# A helical minibinder against a DUF1330 protein

The surface this binder covers combines a helical stretch with neighbouring β-strands on a DUF1330 domain-containing protein from Rhodobacterales. The binder has 66 residues and two helices, the first of which makes most of the contacts.

Target sequence (possibly one domain of the protein): MTALIVARFDVKNAEKMNAYATAAGPTVLAHGGEFVAMGEKVGALVGEEEKQSVAMVRFPDVASAKTWFASPEYTACKSLREEAAEMQFTLYETD

Starting binder: SETIKELEMKLIKYTFMIQKLEYKIKKVASSDDYDKEEYEKLVKELEEVQKKYAEAFEKLEELKAQ

Structure prediction before any mutation:
């Protein structure tokens, strides 16, 4: 079983969003993460989705994803993340 | 003509793509007997995305200067 993080977000500050991505990306890789996809909402097909953007990252397992999220190097990105976008992360266990 | 917001979102997307490609290249190159054709293909893709990033960044800076 692997783990998938689905980040849904609305960008508040594009320059800070780029800075956040640049700082946070290497921390994902250091914990065995893989960048899956990034996209912009075209429309809702069933139900509602409030956020305009999505990013998906896969980790080897749920424990690795939780360790990354709690890590000092990722935690150091928290203030920049909060300034960059309104973000919602959801962690899923996947095949 | 592209708007400032559209160019800003492109830069965010290209940053993600660059990081994804850099990881793939590192993975391919980590083997002693790595697939050189796949490595060169990925490097070329990275160069194309980096070029698109630079073009979008320059255009964004021009629009901001108006």
């Amino acid at each position: 079983m692997t783990a998938l993080i689905v980040a849904r977000f609305d960008v508040k500050n594009a320059e800070k969003m780029n800075a956040y991505a640049t700082a946070a990306g290497p921390t994902v890789l250091a914990h065995g993460g893989e960048f899956v996809a990034m996209g912009e909402k075209v429309g809702a097909l069933v139900g509602e989705e409030e956020k305009q953007s999505v990013a998906m990252v896969r980790f080897p397992d749920v424990a690795s994803a939780k360790t990354w999220f709690a890590s000092p190097e990722y935690t150091a990105c928290k203030s920049l993340r909060e300034e960059a976008a309104e973000m919602q992360f959801t962690l899923y266990e996947t095949d | 003509s592209e708007t400032i917001k559209e160019l800003e979102m492109k830069l965010i997307k290209y940053t993600f793509m660059i990081q994804k490609l850099e990881y793939k290249i590192k993975k391919v190159a980590s083997s002693d007997d790595y697939d050189k054709e796949e490595y060169e293909k990925l490097v070329k893709e990275l160069e194309e995305v980096q070029k698109k990033y630079a073009e979008a960044f320059e255009k964004l800076e021009e629009l901001k200067a108006q």

All structures and outcomes here are predictions from computation, untested by experiment. Each variant is made from the best design so far and compared with it.

## The first helix and the target's strands

The binder mutations Glu8→Tyr, Lys13→Leu and Tyr23→Phe together produce weaker predicted binding. Tyr8 adds the target's Glu15 to the existing contact with Ala14, Leu13 only grazes Met38, as lysine did, and Phe23 stays on Leu29. The binder's Met9 gains packing while Ile12, Phe16 and Gln19 lose some. No single mutation can be blamed, and none is kept.

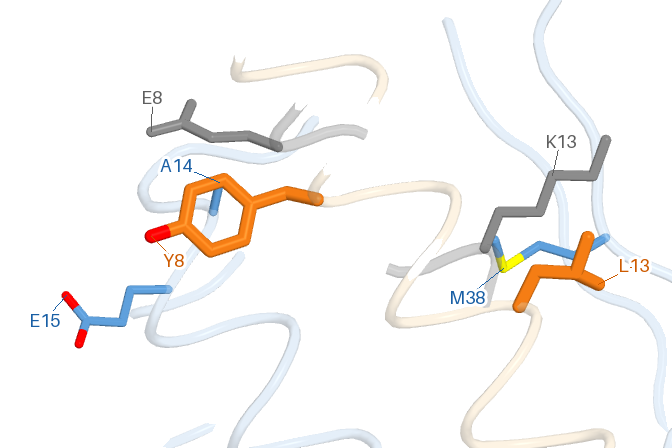
Glu8→Tyr and Lys13→Leu near the target's Ala14, Glu15 and Met38, with old side chains gray, new ones orange and target residues blue. In every panel, a dashed line is a polar contact in that particular model; the text goes by what most predictions agree on, which may be fewer bonds.

With Leu11→Phe, predicted binding moves downward. Both side chains merely brush the target's Asn18, so the larger ring finds no new partner. The contacts do not explain the loss, and Leu11 stays.

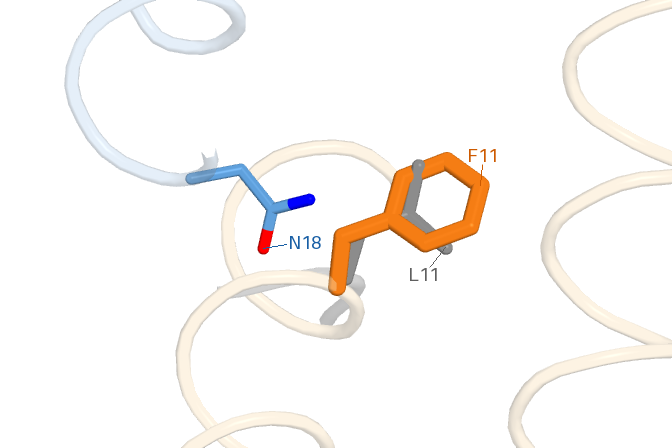
Leu11→Phe beside the target's Asn18.

Introduced together, Lys13→Val, Phe16→Leu and Lys20→Val greatly impair predicted binding. Val13 packs against the target's Met38, and Leu16 exchanges Ala37 for Ala21 while retaining Phe35 and Met38. Val20 still touches Phe35 but cannot make lysine's hydrogen bond to the Val36 backbone. That missing bond may contribute, although the three effects cannot be separated. The variant is discarded.

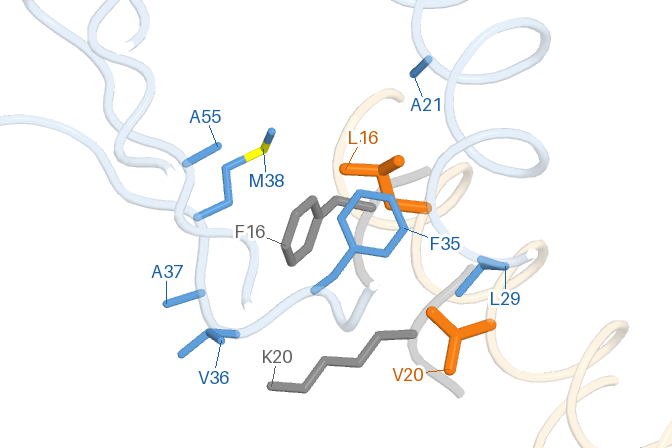
Phe16→Leu and Lys20→Val with the target's Ala21, Phe35, Val36 and Met38.

The combination of Ile12→His, Phe16→Met and Lys20→Asn is a predicted loss for binding. Ile12 lies among the target's Val11, Ala14, Met17, Asn18 and Met38, whereas histidine reaches only Met17, Ala21 and Met38. Met16 retains just Phe35, and Asn20 hydrogen-bonds to that residue's backbone in place of Val36's. A polar ring may suit the largely nonpolar patch around position 12 poorly, but its effect is not isolated. None of these mutations is kept.

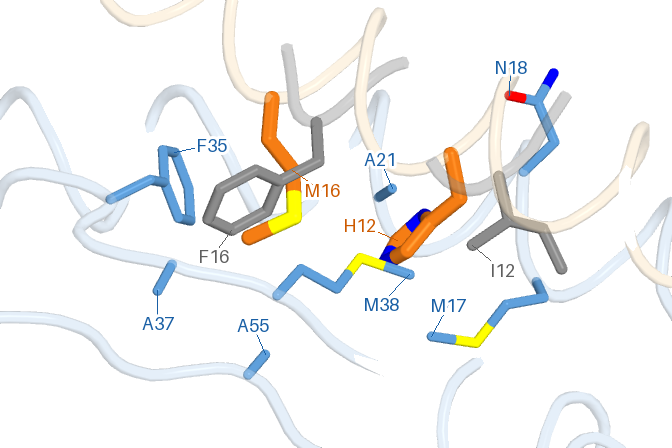
Ile12→His and Phe16→Met with the target's Met17, Asn18, Ala21, Phe35 and Met38.

Lys20→Tyr alone yields weaker modelled binding. The tyrosine rests on the target's Glu34, giving up both the packing on Phe35 and the hydrogen bond to Val36. Nearby, the binder's Phe16 leaves Ala37 and Met38 for Ala21. A bulky ring appears to fit this strand edge less well than a flexible polar chain, and Lys20 remains.

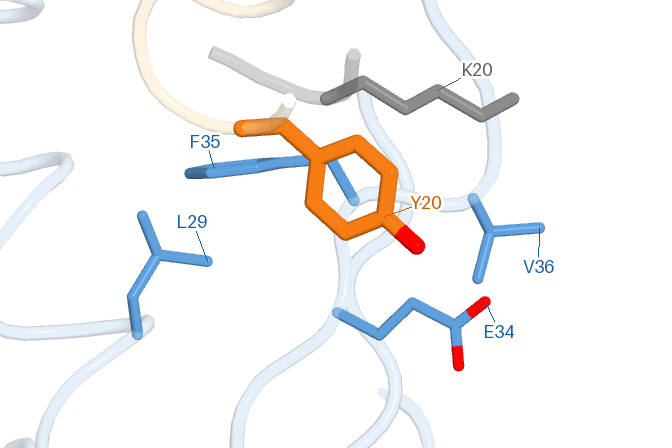
Lys20→Tyr beside the target's Leu29, Glu34, Phe35 and Val36.

## Along the target's helical stretch

For Tyr23→His, the predicted direction of binding is upward. Both rings pack on the target's Leu29, so the contacts offer no clear explanation. Histidine may simply be easier to accommodate at this end of the interface. His23 becomes part of the best design so far.

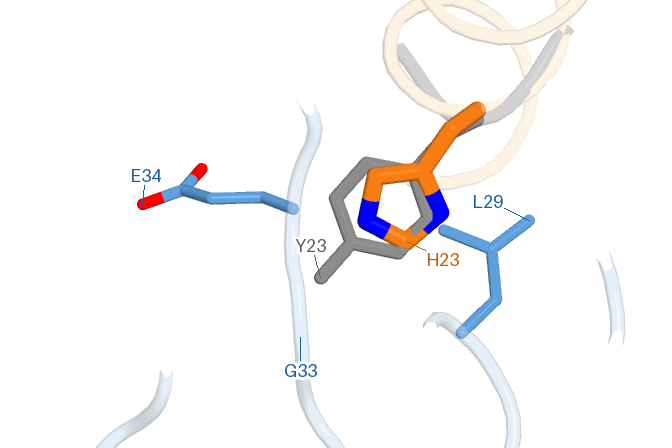
Tyr23→His near the target's Leu29, Gly33 and Glu34.

Introduced on its own, Glu8→Tyr severely impairs computed binding. The ring keeps the target's Ala14 and adds Val11, but the binder's Ile12 loses both, and Thr15 loses its hydrogen bond to Asn18. Tyrosine seems to gain its packing at its neighbours' expense, and new contacts made by the binder's Phe16 and Gln19 do not compensate. Glu8 is retained.

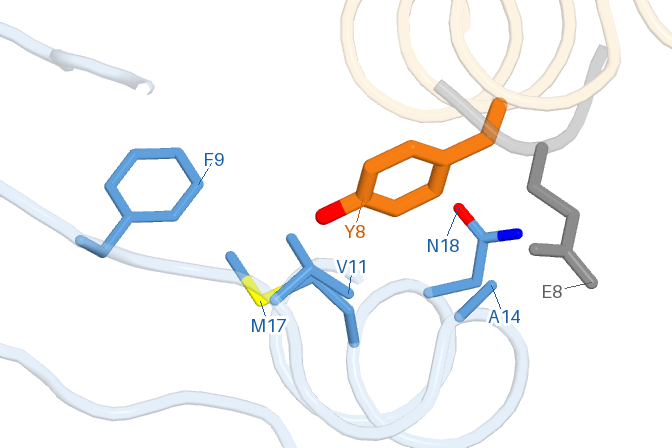
Glu8→Tyr among the target's Phe9, Val11, Ala14, Met17 and Asn18.

## The centre of the interface and its flanks

Phe16→Leu, this time alone, is a predicted gain for binding. Phenylalanine spans the target's Phe35 through Met38, while leucine touches only Phe35. Elsewhere, the binder's Met9 picks up Phe9 and Glu40, and Leu11 makes a backbone hydrogen bond to Asn18, although Ile12 and Gln19 shed some packing. The smaller side chain may let the helix settle more favourably. Leu16 is carried forward, a reminder that a mutation from an unsuccessful combination can help in another setting.

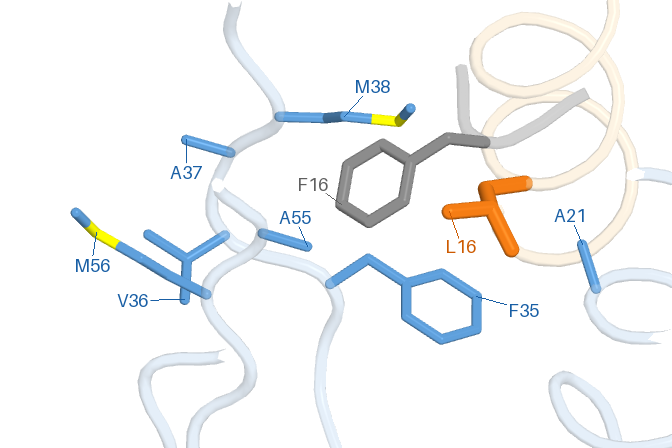
Phe16→Leu near the target's Ala21 and the stretch from Phe35 to Met38.

Together, Lys5→His, Lys20→Gln and Lys41→Arg produce tighter predicted binding. Lys5 hardly reaches the target's Gln52, whereas His5 hydrogen-bonds to Glu40. Lys20 by now only skims Leu29, Glu34 and Phe35; glutamine packs on them all and hydrogen-bonds to the Phe35 backbone, a natural partner for an amide. The binder's Lys13 also gains Met38 and Leu16 gains Ala21, while position 41 has no lasting target contact before or after. The new hydrogen bonds are plausible contributors, but the credit belongs to the group, and all three mutations are kept.

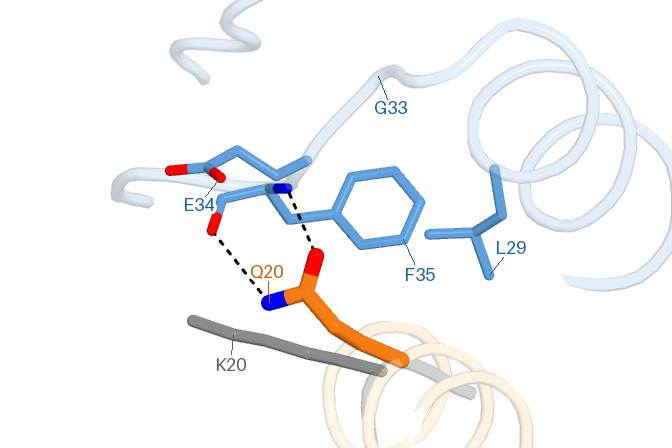
Lys20→Gln beside the target's Leu29, Gly33, Glu34 and Phe35.

Glu8→Lys sends predicted binding downward. Lysine preserves the contact with the target's Ala14 and forms a salt bridge with Glu15, but the binder's His5 loses its hydrogen bond to Glu40. An exposed salt bridge competes with water and may be worth too little to offset that loss. Glu8 stays.

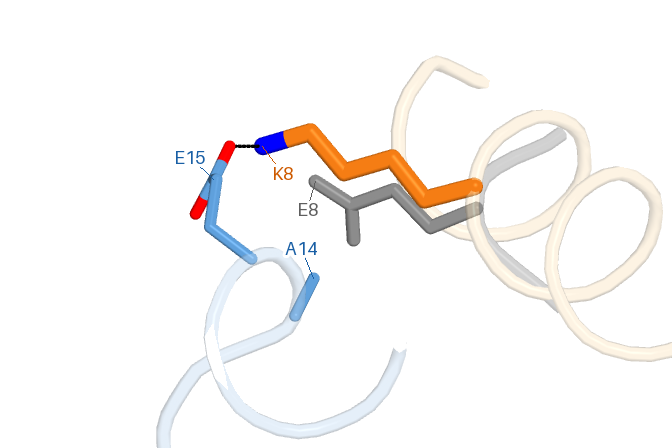
Glu8→Lys beside the target's Ala14 and Glu15.

Made together, Lys27→Met, Lys44→Arg and Lys52→Met have no appreciable effect on modelled binding. None of these binder positions touches the target consistently with either side chain, which probably explains the indifference. The lysines remain.

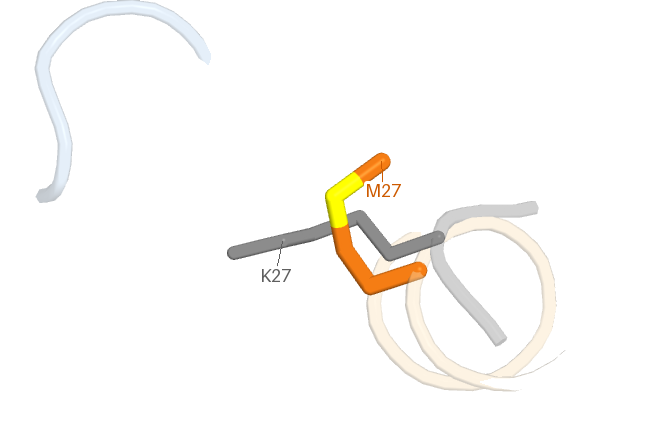
Lys27→Met, with no target residue close enough to be drawn.

The set Thr15→Ser, Leu16→Phe and Gln20→Val is a large predicted loss for binding. Serine keeps the hydrogen bond to the target's Asn18 but, lacking threonine's methyl group, loses Ala21. Phe16 adds Met38, while Val20 gives up Glu34 and the bond to the Phe35 backbone. The binder's Gln19 also loses its hydrogen bonds to the backbone of Ala21 and Thr22. Valine at position 20 again accompanies a steep decline, though never in isolation. The set is dropped.

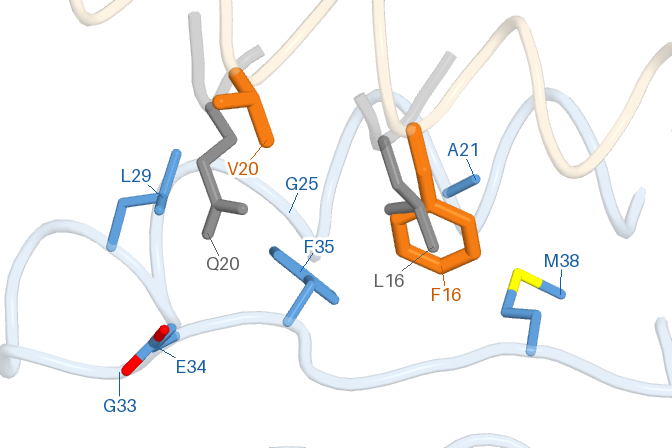
Leu16→Phe and Gln20→Val with the target's Ala21, Leu29, Glu34, Phe35 and Met38.

## The rim and the binder's turn

Tyr34→Phe in the binder leaves predicted binding essentially unaltered. This loop position makes no steady contact with the target, with or without its hydroxyl group. Tyr34 is retained.

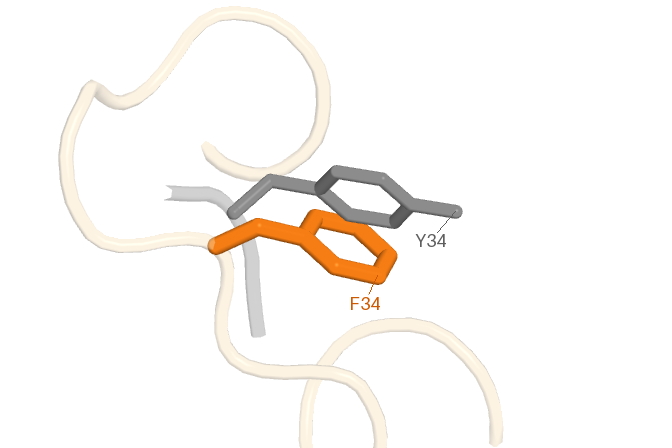
Tyr34→Phe, with no target residue within drawing range.

With His23→Phe, computed binding shows no clear movement in either direction. Phenylalanine packs on the target's Leu29 just as histidine does. Histidine's polarity therefore seems unnecessary here, and its earlier advantage over tyrosine is unlikely to reflect ring size alone. His23 stays.

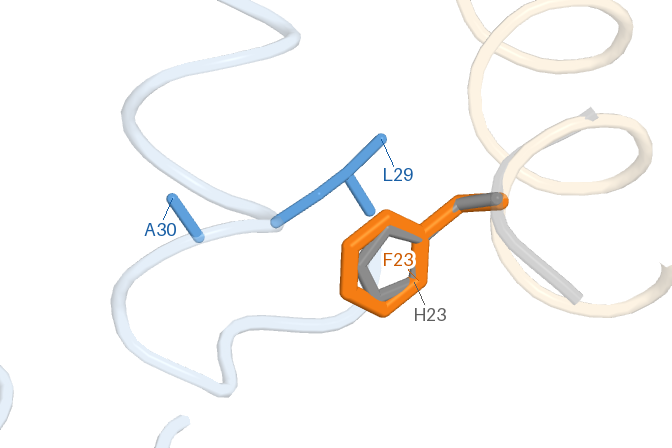
His23→Phe beside the target's Leu29 and Ala30.

Introducing Asp32→Lys has little effect on predicted binding. The charge is reversed in the binder's loop, where neither side chain holds a contact with the target. The mutation is not adopted.

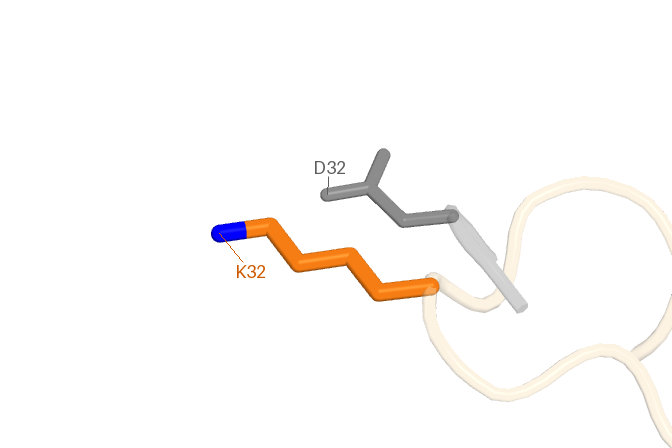
Asp32→Lys, with no target residue near enough to show.

Glu38→Leu is likewise predicted to be about neutral for binding. This position on the binder's second helix does not engage the target before or after, so the added hydrophobic surface has no partner there. The glutamate remains.

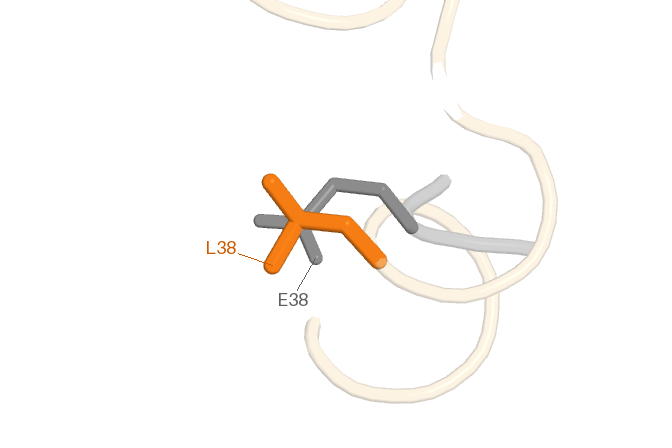
Glu38→Leu, with no target residue close enough to appear.

## Around the target's Phe9 and Met17

Combining Glu8→Asp, Ile12→Met and Gln19→Asn produces much weaker predicted binding. Asp8 still rests on the target's Ala14, and Met12 trades Asn18 for Phe9 and Ala21 while keeping Met17 and Met38. The clearest change is at position 19. Glutamine hydrogen-bonds to the backbone of Ala21 and Thr22 and packs on Gly25 and Pro26, whereas asparagine, one methylene shorter, only grazes Pro26 and Leu29. Lost reach is a likely cause, though the other mutations may share the blame. None is kept.

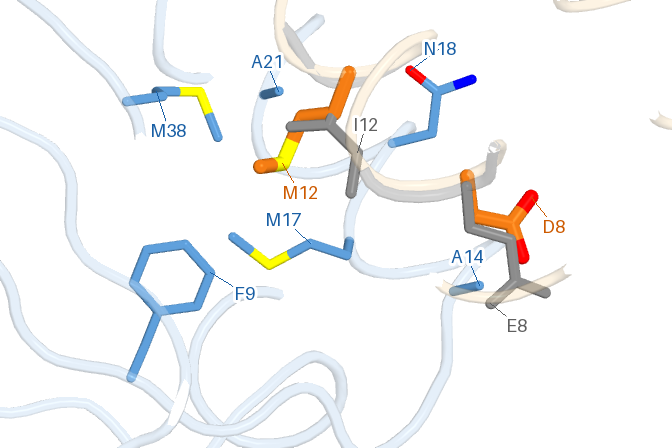
Ile12→Met and Glu8→Asp among the target's Phe9, Ala14, Met17, Asn18, Ala21 and Met38.

For Met9→Tyr, predicted binding stays roughly level. Methionine packs on the target's Phe9, Val11 and Glu40. Tyrosine instead lies along Met38, Gly39 and Glu40, hydrogen-bonding to the backbone of Met38 and Gly39. The new polar contacts appear to balance the lost hydrophobic ones, and Met9 stays.

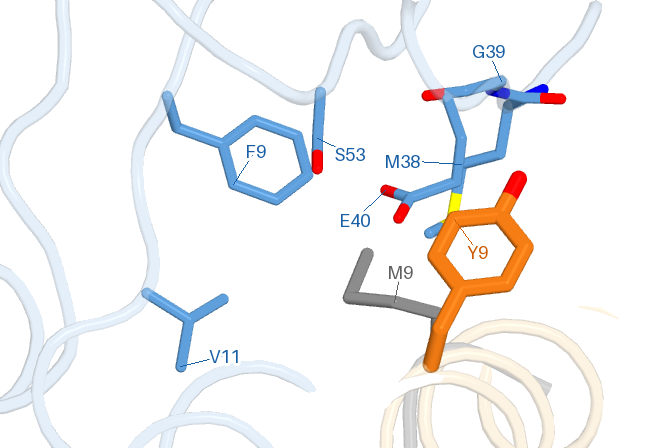
Met9→Tyr with the target's Phe9, Val11, Met38, Gly39 and Glu40.

## The interface as a whole

The best design overall carries Lys5→His, Phe16→Leu, Lys20→Gln, Tyr23→His and Lys41→Arg. It is predicted to bind far better than the starting design, with a confidently modelled interface.

Final binder: SETIHELEMKLIKYTLMIQQLEHKIKKVASSDDYDKEEYERLVKELEEVQKKYAEAFEKLEELKAQ

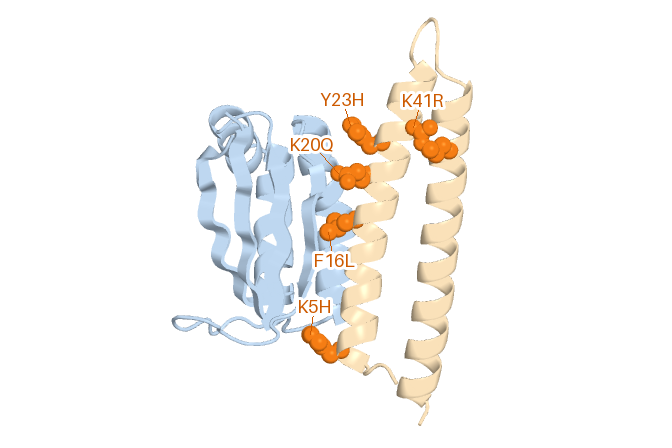
The final complex, with the target pale blue, the binder pale orange and side chains that differ from the start as orange spheres.

The predictions favour a helix with a nonpolar centre of moderate bulk. The binder's Met9 covers the target's Phe9 and Val11, Ile12 meets Met17 and Met38, and Leu16 sits on Ala21 and Phe35, where it is preferred to phenylalanine. Position 9 also accepts tyrosine, and histidine or phenylalanine at position 23 serves to cover Leu29.

Around that centre, the favoured design places polar groups that reach their partners. The binder's His5 bonds to the target's Glu40, Thr15 and the Leu11 backbone to Asn18, Gln19 to the backbone of Ala21 and Thr22, and Gln20 to that of Phe35. Lys64 adds a salt bridge with Glu15. The support for His5, Thr15 and the two glutamines comes from their contacts and from combined mutations.

The models argue against tyrosine or lysine in place of Glu8, phenylalanine at position 11, and tyrosine at 20 or 23. Less certainly, they disfavour replacing Ile12, shortening Gln19 or placing valine at 20. Mutations confined to positions away from the target bring no predicted benefit.